The target was an Hfq-related domain-containing protein from an unclassified Synechococcus, possibly just one domain of it: MGLLTYRFSLADRAVVTDFNTGIPSVRRLQKVIKDRETLEVKLNTGDVFVGQLRWQDPDCLCLADAEGRESLLWRSAIAFIKVRPQS

The starting binder was a nanobody of 122 residues: EVQLVESGGGLVQPGRSLTLSCAASGFTLRDYATGWYRQAPGKQRELVALISSGYTYYADSVKGRFTISRDNAKNSIYLQMNSLRPEDTALYYCAKGNTKTMNEYPERYPYWGQGTQVTVSS

The two are predicted to dock like this:
């Protein structure tokens, strides 16, 4: 996986969002997506989401549970993330 | 009517194992976050383990020792407790949320059982 700033679908219609993929947290999450690692995500509300990270953008993480249901989790609402050990 | 009935508590020596059961009625387990909390005397009720949507979540103090599971056909939730320690002594409660979303805070859960006592003492 090279250093990529983002991928766009229908990019000619979009405002390019500044997404600094050089930030260590973003790079770690890129590896999580590539390696299909399971995340535990705790929100500031105490809500806990467990699943696989499908994609990320500047504001959001898309996490899928074991039944394939997606949740968009806003970065600003996240207290912390733990990466579960790979199988 | 939602009901949760815990069983399986008792007095055990440190290092031993115990299995708790929670019989649920009035709802389908698969549709909700459910789990176990515990309360020691003089302390606040704290998370032990949660299960929802094919995933589990554990308090750090019990990871690797406790295992939550559920049997949707029997509408029951279990807590296998291994390598018990005196600090695991508490009243253990089964809880049910209103959604599939797990939350670590007991205040967020509207439905509780009566609890089953676990005492770990030599």
């Amino acid at each position: 996986m090279g250093l990529l700033t983002y991928r766009f679908s229908l990019a000619d219609r979009a405002v390019v969002t500044d997404f600094n993929t050089g930030i260590p947290s973003v790079r770690r999450l890129q590896k999580v997506i590539k390696d299909r690692e399971t995340l535990e995500v705790k929100l500031n509300t105490g809500d806990v989401f467990v699943g696989q990270l499908r994609w990320q953008d500047p504001d959001c993480l898309c996490l899928a549970d074991a039944e394939g249901r997606e949740s968009l989790l806003w970065r600003s609402a996240i207290a912390f993330i733990k990466v579960r050990p790979q199988s | 009517e939602v009901q949760l009935v815990e069983s399986g508590g008792g007095l055990v020596q440190p290092g031993r194992s115990l299995t708790l059961s929670c019989a649920a009625s009035g709802f389908t387990l698969r549709d909700y976050a459910t789990g176990w909390y515990r309360q020691a005397p003089g302390k606040q009720r704290e998370l032990v383990a949660l299960i929802s949507s094919g995933y589990t979540y554990y308090a750090d103090s019990v990871k690797g020792r406790f295992t939550i599971s559920r049997d949707n056909a029997k509408n029951s939730i279990y807590l296998q407790m291994n390598s018990l320690r005196p600090e695991d002594t508490a009243l253990y409660y089964c809880a049910k949320g209103n959604t599939k979303t797990m939350n670590e805070y007991p205040e967020r859960y509207p439905y509780w059982g009566q609890g089953t006592q676990v005492t770990v003492s030599s």

The site consisted of target strands and adjoining loops, where the hydrophobic Val48, Phe49 and Val50 lay among charged residues such as Glu40, Lys42, Asp47, Asp65, Glu67 and Arg69. Of the nanobody's binding loops, CDR1 reached Glu67, CDR2 covered the surface around Val50 and Asp65, and CDR3 ran along the stretch from Thr45 to Val50.

Numbering is sequential along each chain and follows no antibody scheme. All structures, and all effects on binding, were computed rather than measured. Each trial altered the best design so far, called the baseline.

## Trial 1: T56G/K100R/T101I

T56G in CDR2, with K100R/T101I in CDR3, was predicted to boost binding and gave a new baseline. Gly56 kept the hydrogen bond to target Arg84, which used the binder's backbone. Arg100, like the lysine, formed a salt bridge with target Glu67 while lying against the like-charged Arg69. Ile101 still touched target Asp47 and Phe49, perhaps suiting the aromatic ring better than threonine had. Binder Ser53 also gained a backbone hydrogen bond with target Ala66. No single substitution could be credited.

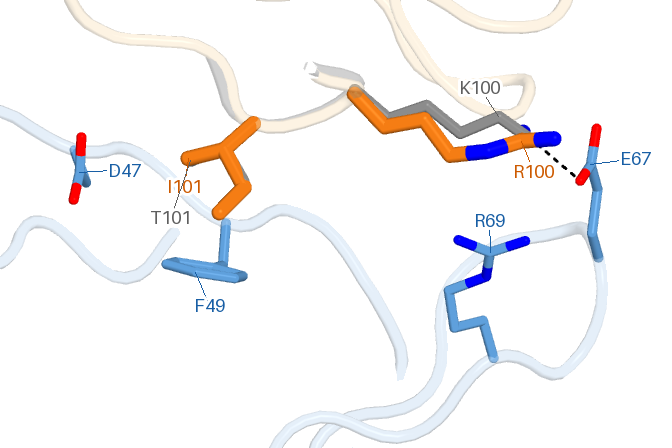
K100R and T101I are shown with old side chains in gray, new ones in orange, and target Asp47, Phe49, Glu67 and Arg69 in blue. Dashes in these pictures mark polar contacts in a single prediction; the text goes by what most predictions agree on, which may be fewer bonds.

## Trial 2: Y55D/N103H/R108G

The calculation disfavored Y55D/N103H/R108G. In CDR2, Tyr55 had spread across target Thr38, Val50, Gly51, Asp65 and Ala66, whereas aspartate reached only Val50. In CDR3, His103 kept a hydrogen bond to target Asp47 but lost the one to the Thr45 backbone, and the replaced Arg108 had only grazed the target. Losing the tyrosine's broad packing was a plausible cause, though not isolated here.

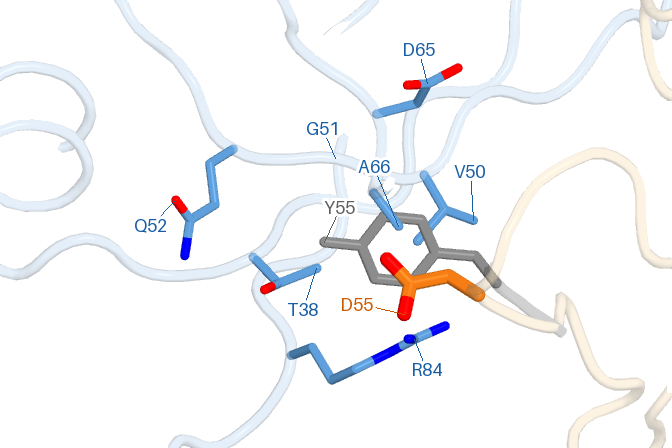
Y55D is shown among target Thr38, Val50, Gly51, Asp65 and Ala66.

## Trial 3: S53G/Y57M/R108E

With S53G/Y57M/R108E, the nanobody was predicted to bind more weakly. In CDR2, Gly53 retained the backbone bond with target Ala66 but gave up serine's contacts with Asp65. Met57 touched target Val48, as tyrosine had, but no longer Glu40. Glu108 found no lasting partner. Any of these substitutions might have carried the cost.

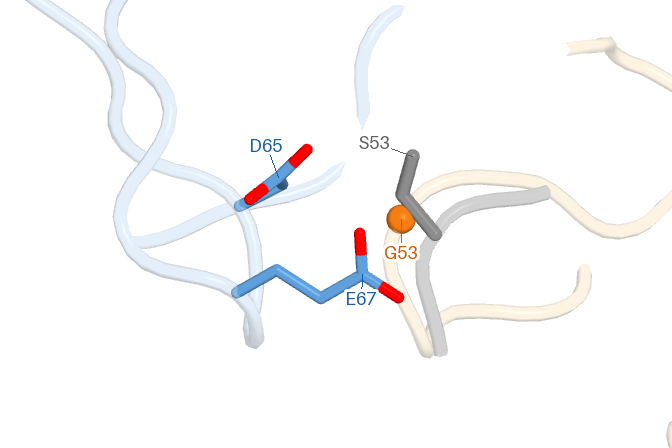
S53G is shown beside target Asp65 and Glu67.

## Trial 4: Y105N

Y105N, in CDR3, was predicted to be advantageous and entered the baseline. Tyr105 had rested on target Gly46, while the asparagine made no persistent contact. Nearby, binder Asn103 gained a hydrogen bond to the Gly46 backbone, although it stopped packing against Asp47. Salt bridges from framework Asp60 and Lys63 to target Lys82 and Glu40, respectively, also disappeared. Removing the ring may have let the loop settle better, but the contacts alone did not clearly explain the gain.

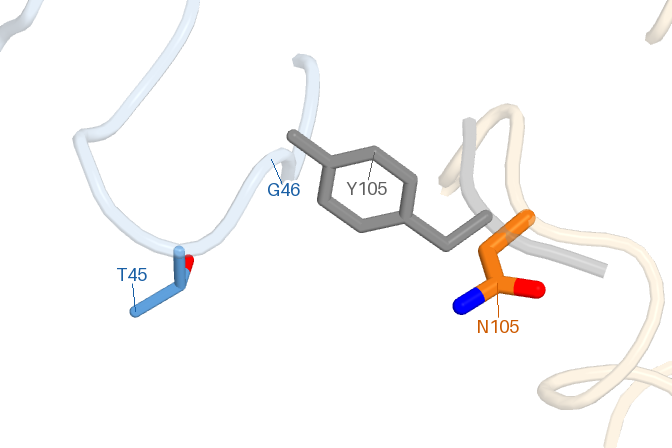
Y105N is shown next to target Thr45 and Gly46.

## Trial 5: L29V

L29V, in CDR1, left predicted binding about the same and was not kept. Neither leucine nor valine engaged the target consistently, so shortening this hydrophobic side chain presumably mattered little to the interface.

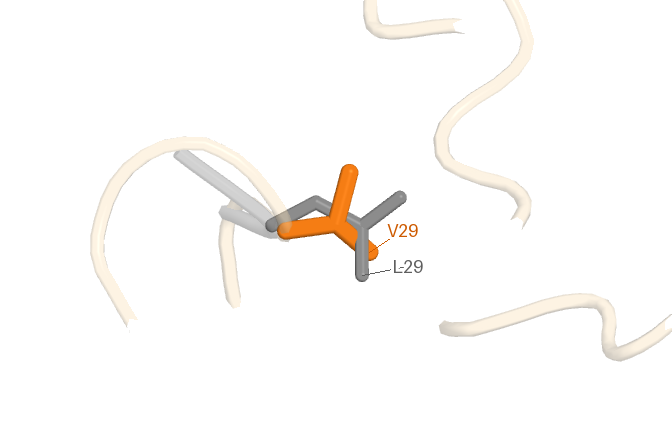
L29V is shown with no target residue near enough to be drawn.

## Trial 6: R30S/M102I/E104V

R30S/M102I/E104V was predicted to diminish binding. It removed the salt bridge from CDR1 Arg30 to target Glu67 and that from CDR3 Glu104 to target Lys42, with neither replacement holding any contact. Ile102 preserved methionine's packing and backbone hydrogen bond with target Val48. The lost charge pairs were therefore the likelier explanation.

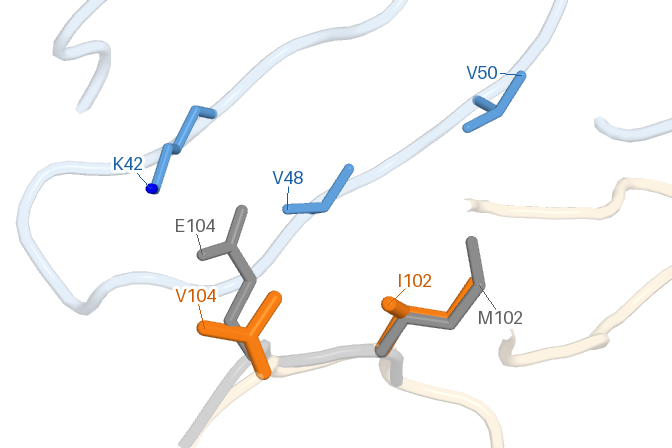
M102I and E104V are shown with target Lys42, Val48 and Val50.

## Trial 7: Y57E/I101H/N103R

By the model, Y57E/I101H/N103R was far less likely to bind. The variant could not be placed reliably on the target, so its contacts were unknown. In the baseline, Tyr57 had lain against target Glu40 and Val48, Ile101 against Asp47 and Phe49, and Asn103 had hydrogen-bonded to Thr45, Gly46 and Asp47. Putting a negative charge near Glu40 while disturbing both CDR3 positions may have been too much at once.

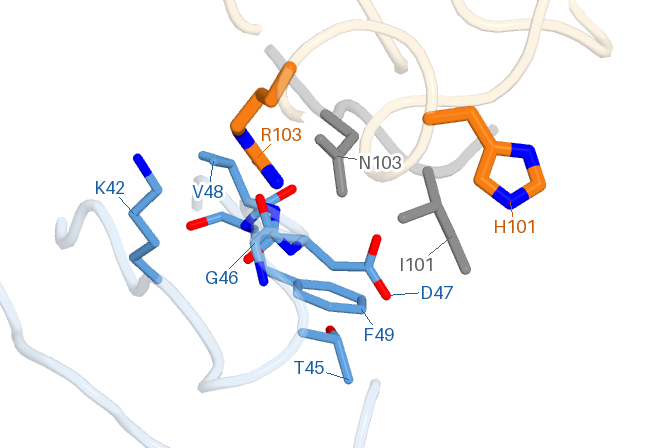
N103R and I101H, laid onto the earlier design's pose, are shown with target Lys42 and Thr45 through Phe49.

## Trial 8: Y57H

The single substitution Y57H was predicted to be damaging. Histidine maintained the packing against target Val48 but lost that against Glu40, just as methionine had. This suggested that the larger tyrosine ring was useful because it spanned both residues.

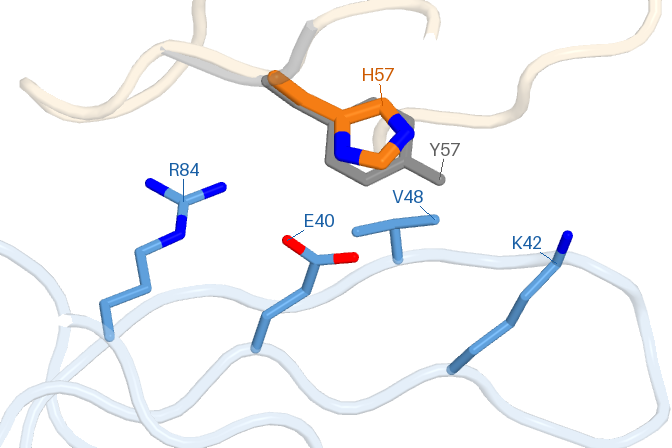
Y57H is shown with target Glu40, Lys42, Val48 and Arg84.

## Trial 9: S53F/G54S/M102L

S53F/G54S/M102L was strongly disfavored by the calculation. Phe53 still touched target Asp65, but serine's hydrogen bond to it was gone, as was the backbone bond with Ala66. Ser54, like glycine, merely brushed Ala66. Leu102 held the backbone bond with target Val48 without packing against it. A bulky ring at position 53 may have pushed CDR2 out of place, although the other substitutions could have contributed.

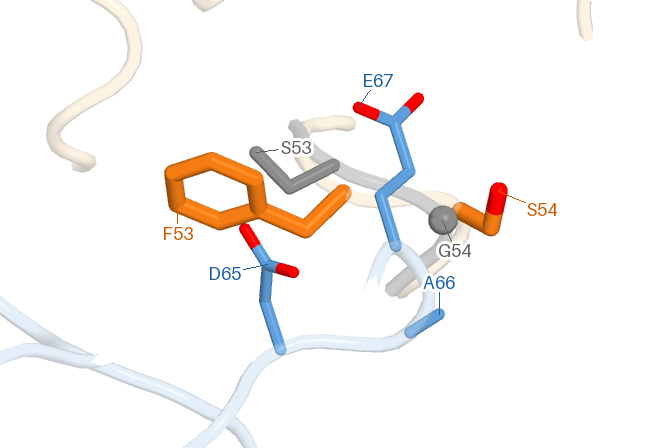
S53F and G54S are shown beside target Asp65, Ala66 and Glu67.

## Trial 10: N103T

Weaker binding was predicted for N103T. Asparagine had packed against target Gly46 and made hydrogen bonds to Asp47 and the backbones of Thr45 and Gly46. Threonine kept only the bond to Gly46. Its short, branched side chain probably could not match the reach of an amide able to donate and accept hydrogen bonds.

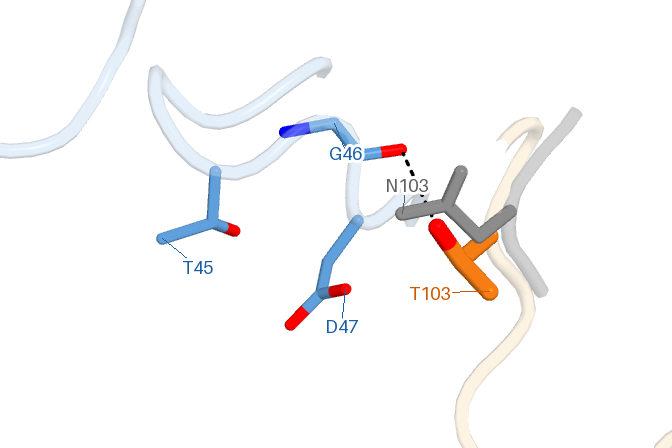
N103T is shown with target Thr45, Gly46 and Asp47.

## Trial 11: S53G

On its own, S53G was predicted to boost binding, and it was carried forward. Glycine again gave up the contacts with target Asp65 and kept the backbone bond with Ala66. Meanwhile, CDR1 engaged target Arg69 through a backbone hydrogen bond from Arg30 and a salt bridge from Asp31. The smaller, more flexible residue may have let both loops fit better. In hindsight, the loss in trial 3 probably came from Y57M, R108E or both.

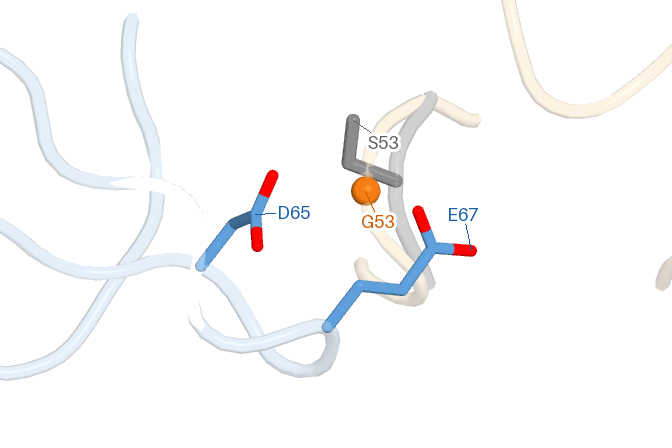
S53G is shown near target Asp65 and Glu67.

## Trial 12: Y55D

Y55D alone made the nanobody less likely to bind, by the model. Aspartate touched target Val50 and hydrogen-bonded to the Ala66 backbone, but the rest of tyrosine's packing vanished. So did the new CDR1 links to target Arg69 and the contact of Ile101 with target Phe49. The framework salt bridges returned, evidently without compensating. A small acid seemed a poor substitute for a broad ring, especially near target Asp65.

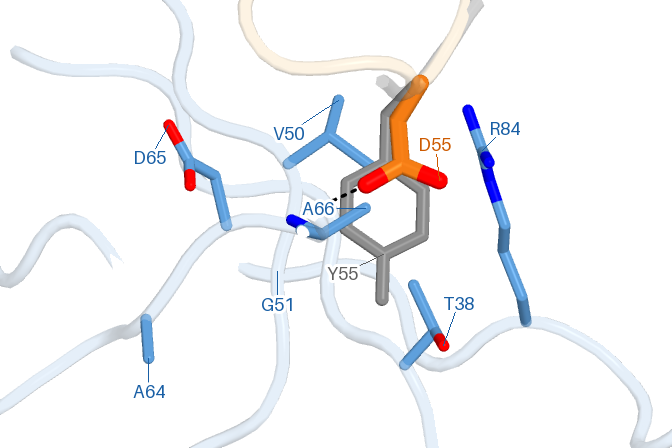
Y55D is shown with target Thr38, Val50, Gly51, Asp65 and Ala66.

## Trial 13: N103W

N103W was predicted to diminish binding greatly. Tryptophan leaned on target Asp47 but made neither of asparagine's hydrogen bonds, to Asp47 and the Gly46 backbone. Bulk apparently could not replace well-aligned polar contacts here.

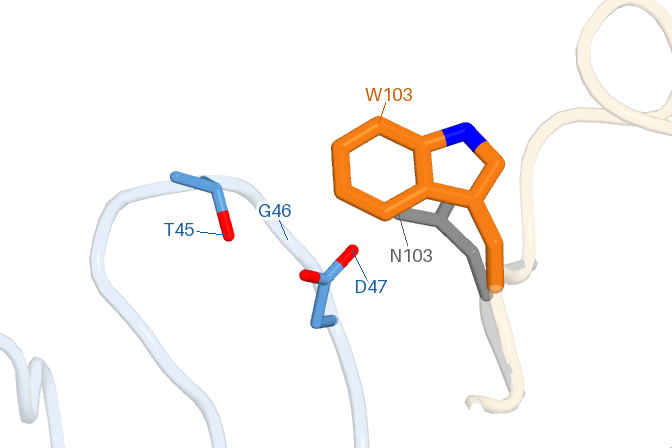
N103W is shown beside target Thr45, Gly46 and Asp47.

## Trial 14: R30Y

R30Y was predicted to be tolerated, with no clear gain, so the baseline stood. By this stage, Arg30 offered only a backbone hydrogen bond to target Arg69. Tyrosine instead lay against Glu67 and Arg69, in what seemed an even exchange.

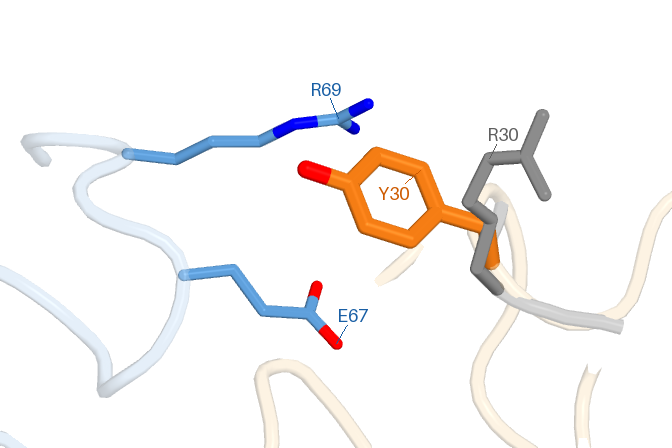
R30Y is shown with target Glu67 and Arg69.

## Trial 15: M102I

The calculation neither favored nor disfavored M102I, and methionine stayed. Isoleucine lost contact with target Val50 but retained the packing and backbone bond with Val48, which appeared to matter more. This pointed to R30S or E104V as the source of the loss in trial 6, although the baseline had since changed.

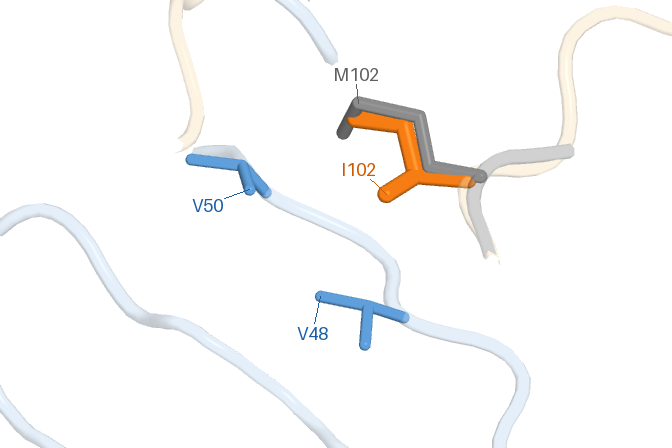
M102I is shown next to target Val48 and Val50.

## Trial 16: N103R

The N103R variant was predicted to bind more weakly. Arginine packed against target Asp47 and formed a salt bridge with it, but asparagine's bond to the Gly46 backbone was lost, as was the bridge from binder Arg108 to Asp47. The new charge pair thus seemed only to displace an existing one.

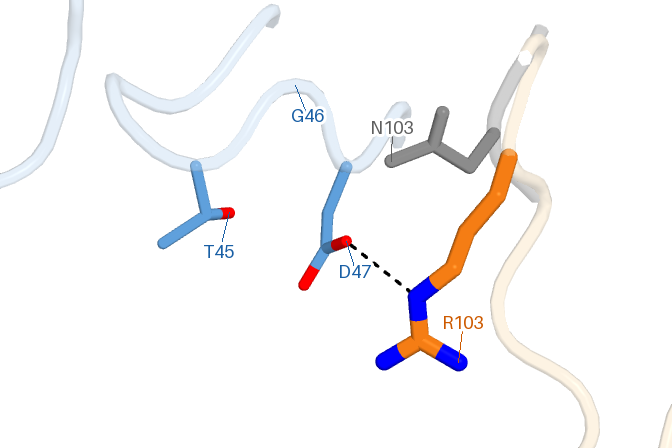
N103R is shown near target Thr45, Gly46 and Asp47.

## The final design and its lessons

The best design carried S53G/T56G/K100R/T101I/Y105N and was predicted to bind far more tightly than the start: EVQLVESGGGLVQPGRSLTLSCAASGFTLRDYATGWYRQAPGKQRELVALISGGYGYYADSVKGRFTISRDNAKNSIYLQMNSLRPEDTALYYCAKGNTRIMNENPERYPYWGQGTQVTVSS

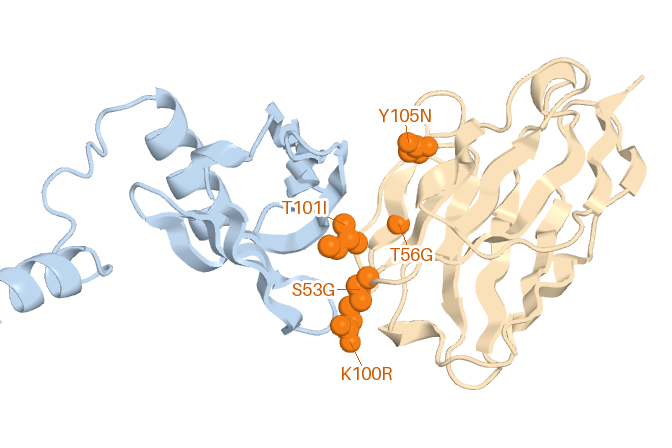
The final complex is shown with the target in pale blue, the binder in pale orange, and side chains that differ from the start as orange spheres.

In CDR2, the predictions favored large aromatic side chains at binder positions 55 and 57: Tyr55 across the target patch around Val50 and Asp65, and Tyr57 over Glu40 and Val48. Aspartate at 55 and histidine at 57 were each disfavored. Positions 53 and 56 bonded through their backbones to target Ala66 and Arg84, and glycine served at both, though only at 53 was its benefit isolated.

In CDR3, the predictions favored a compact amide at 103, where asparagine bonded to target Gly46 and Asp47 and outperformed threonine, arginine and especially tryptophan. Hydrophobic residues at 101 and 102 covered target Val48 to Val50, with methionine or isoleucine acceptable at 102, while asparagine was preferred to tyrosine at 105.

Around this core, the confidently modelled interface paired binder Asp31, Arg70, Glu104 and Arg108 with target Arg69, Glu67, Lys42 and Asp47, respectively, and binder positions 29 and 30 allowed some variation. Overall, the predictions favored preserving the CDR2 tyrosines, the backbone hydrogen bonds and Asn103, while avoiding bulk at 103, probably also at 53, and new charges that displaced existing contacts.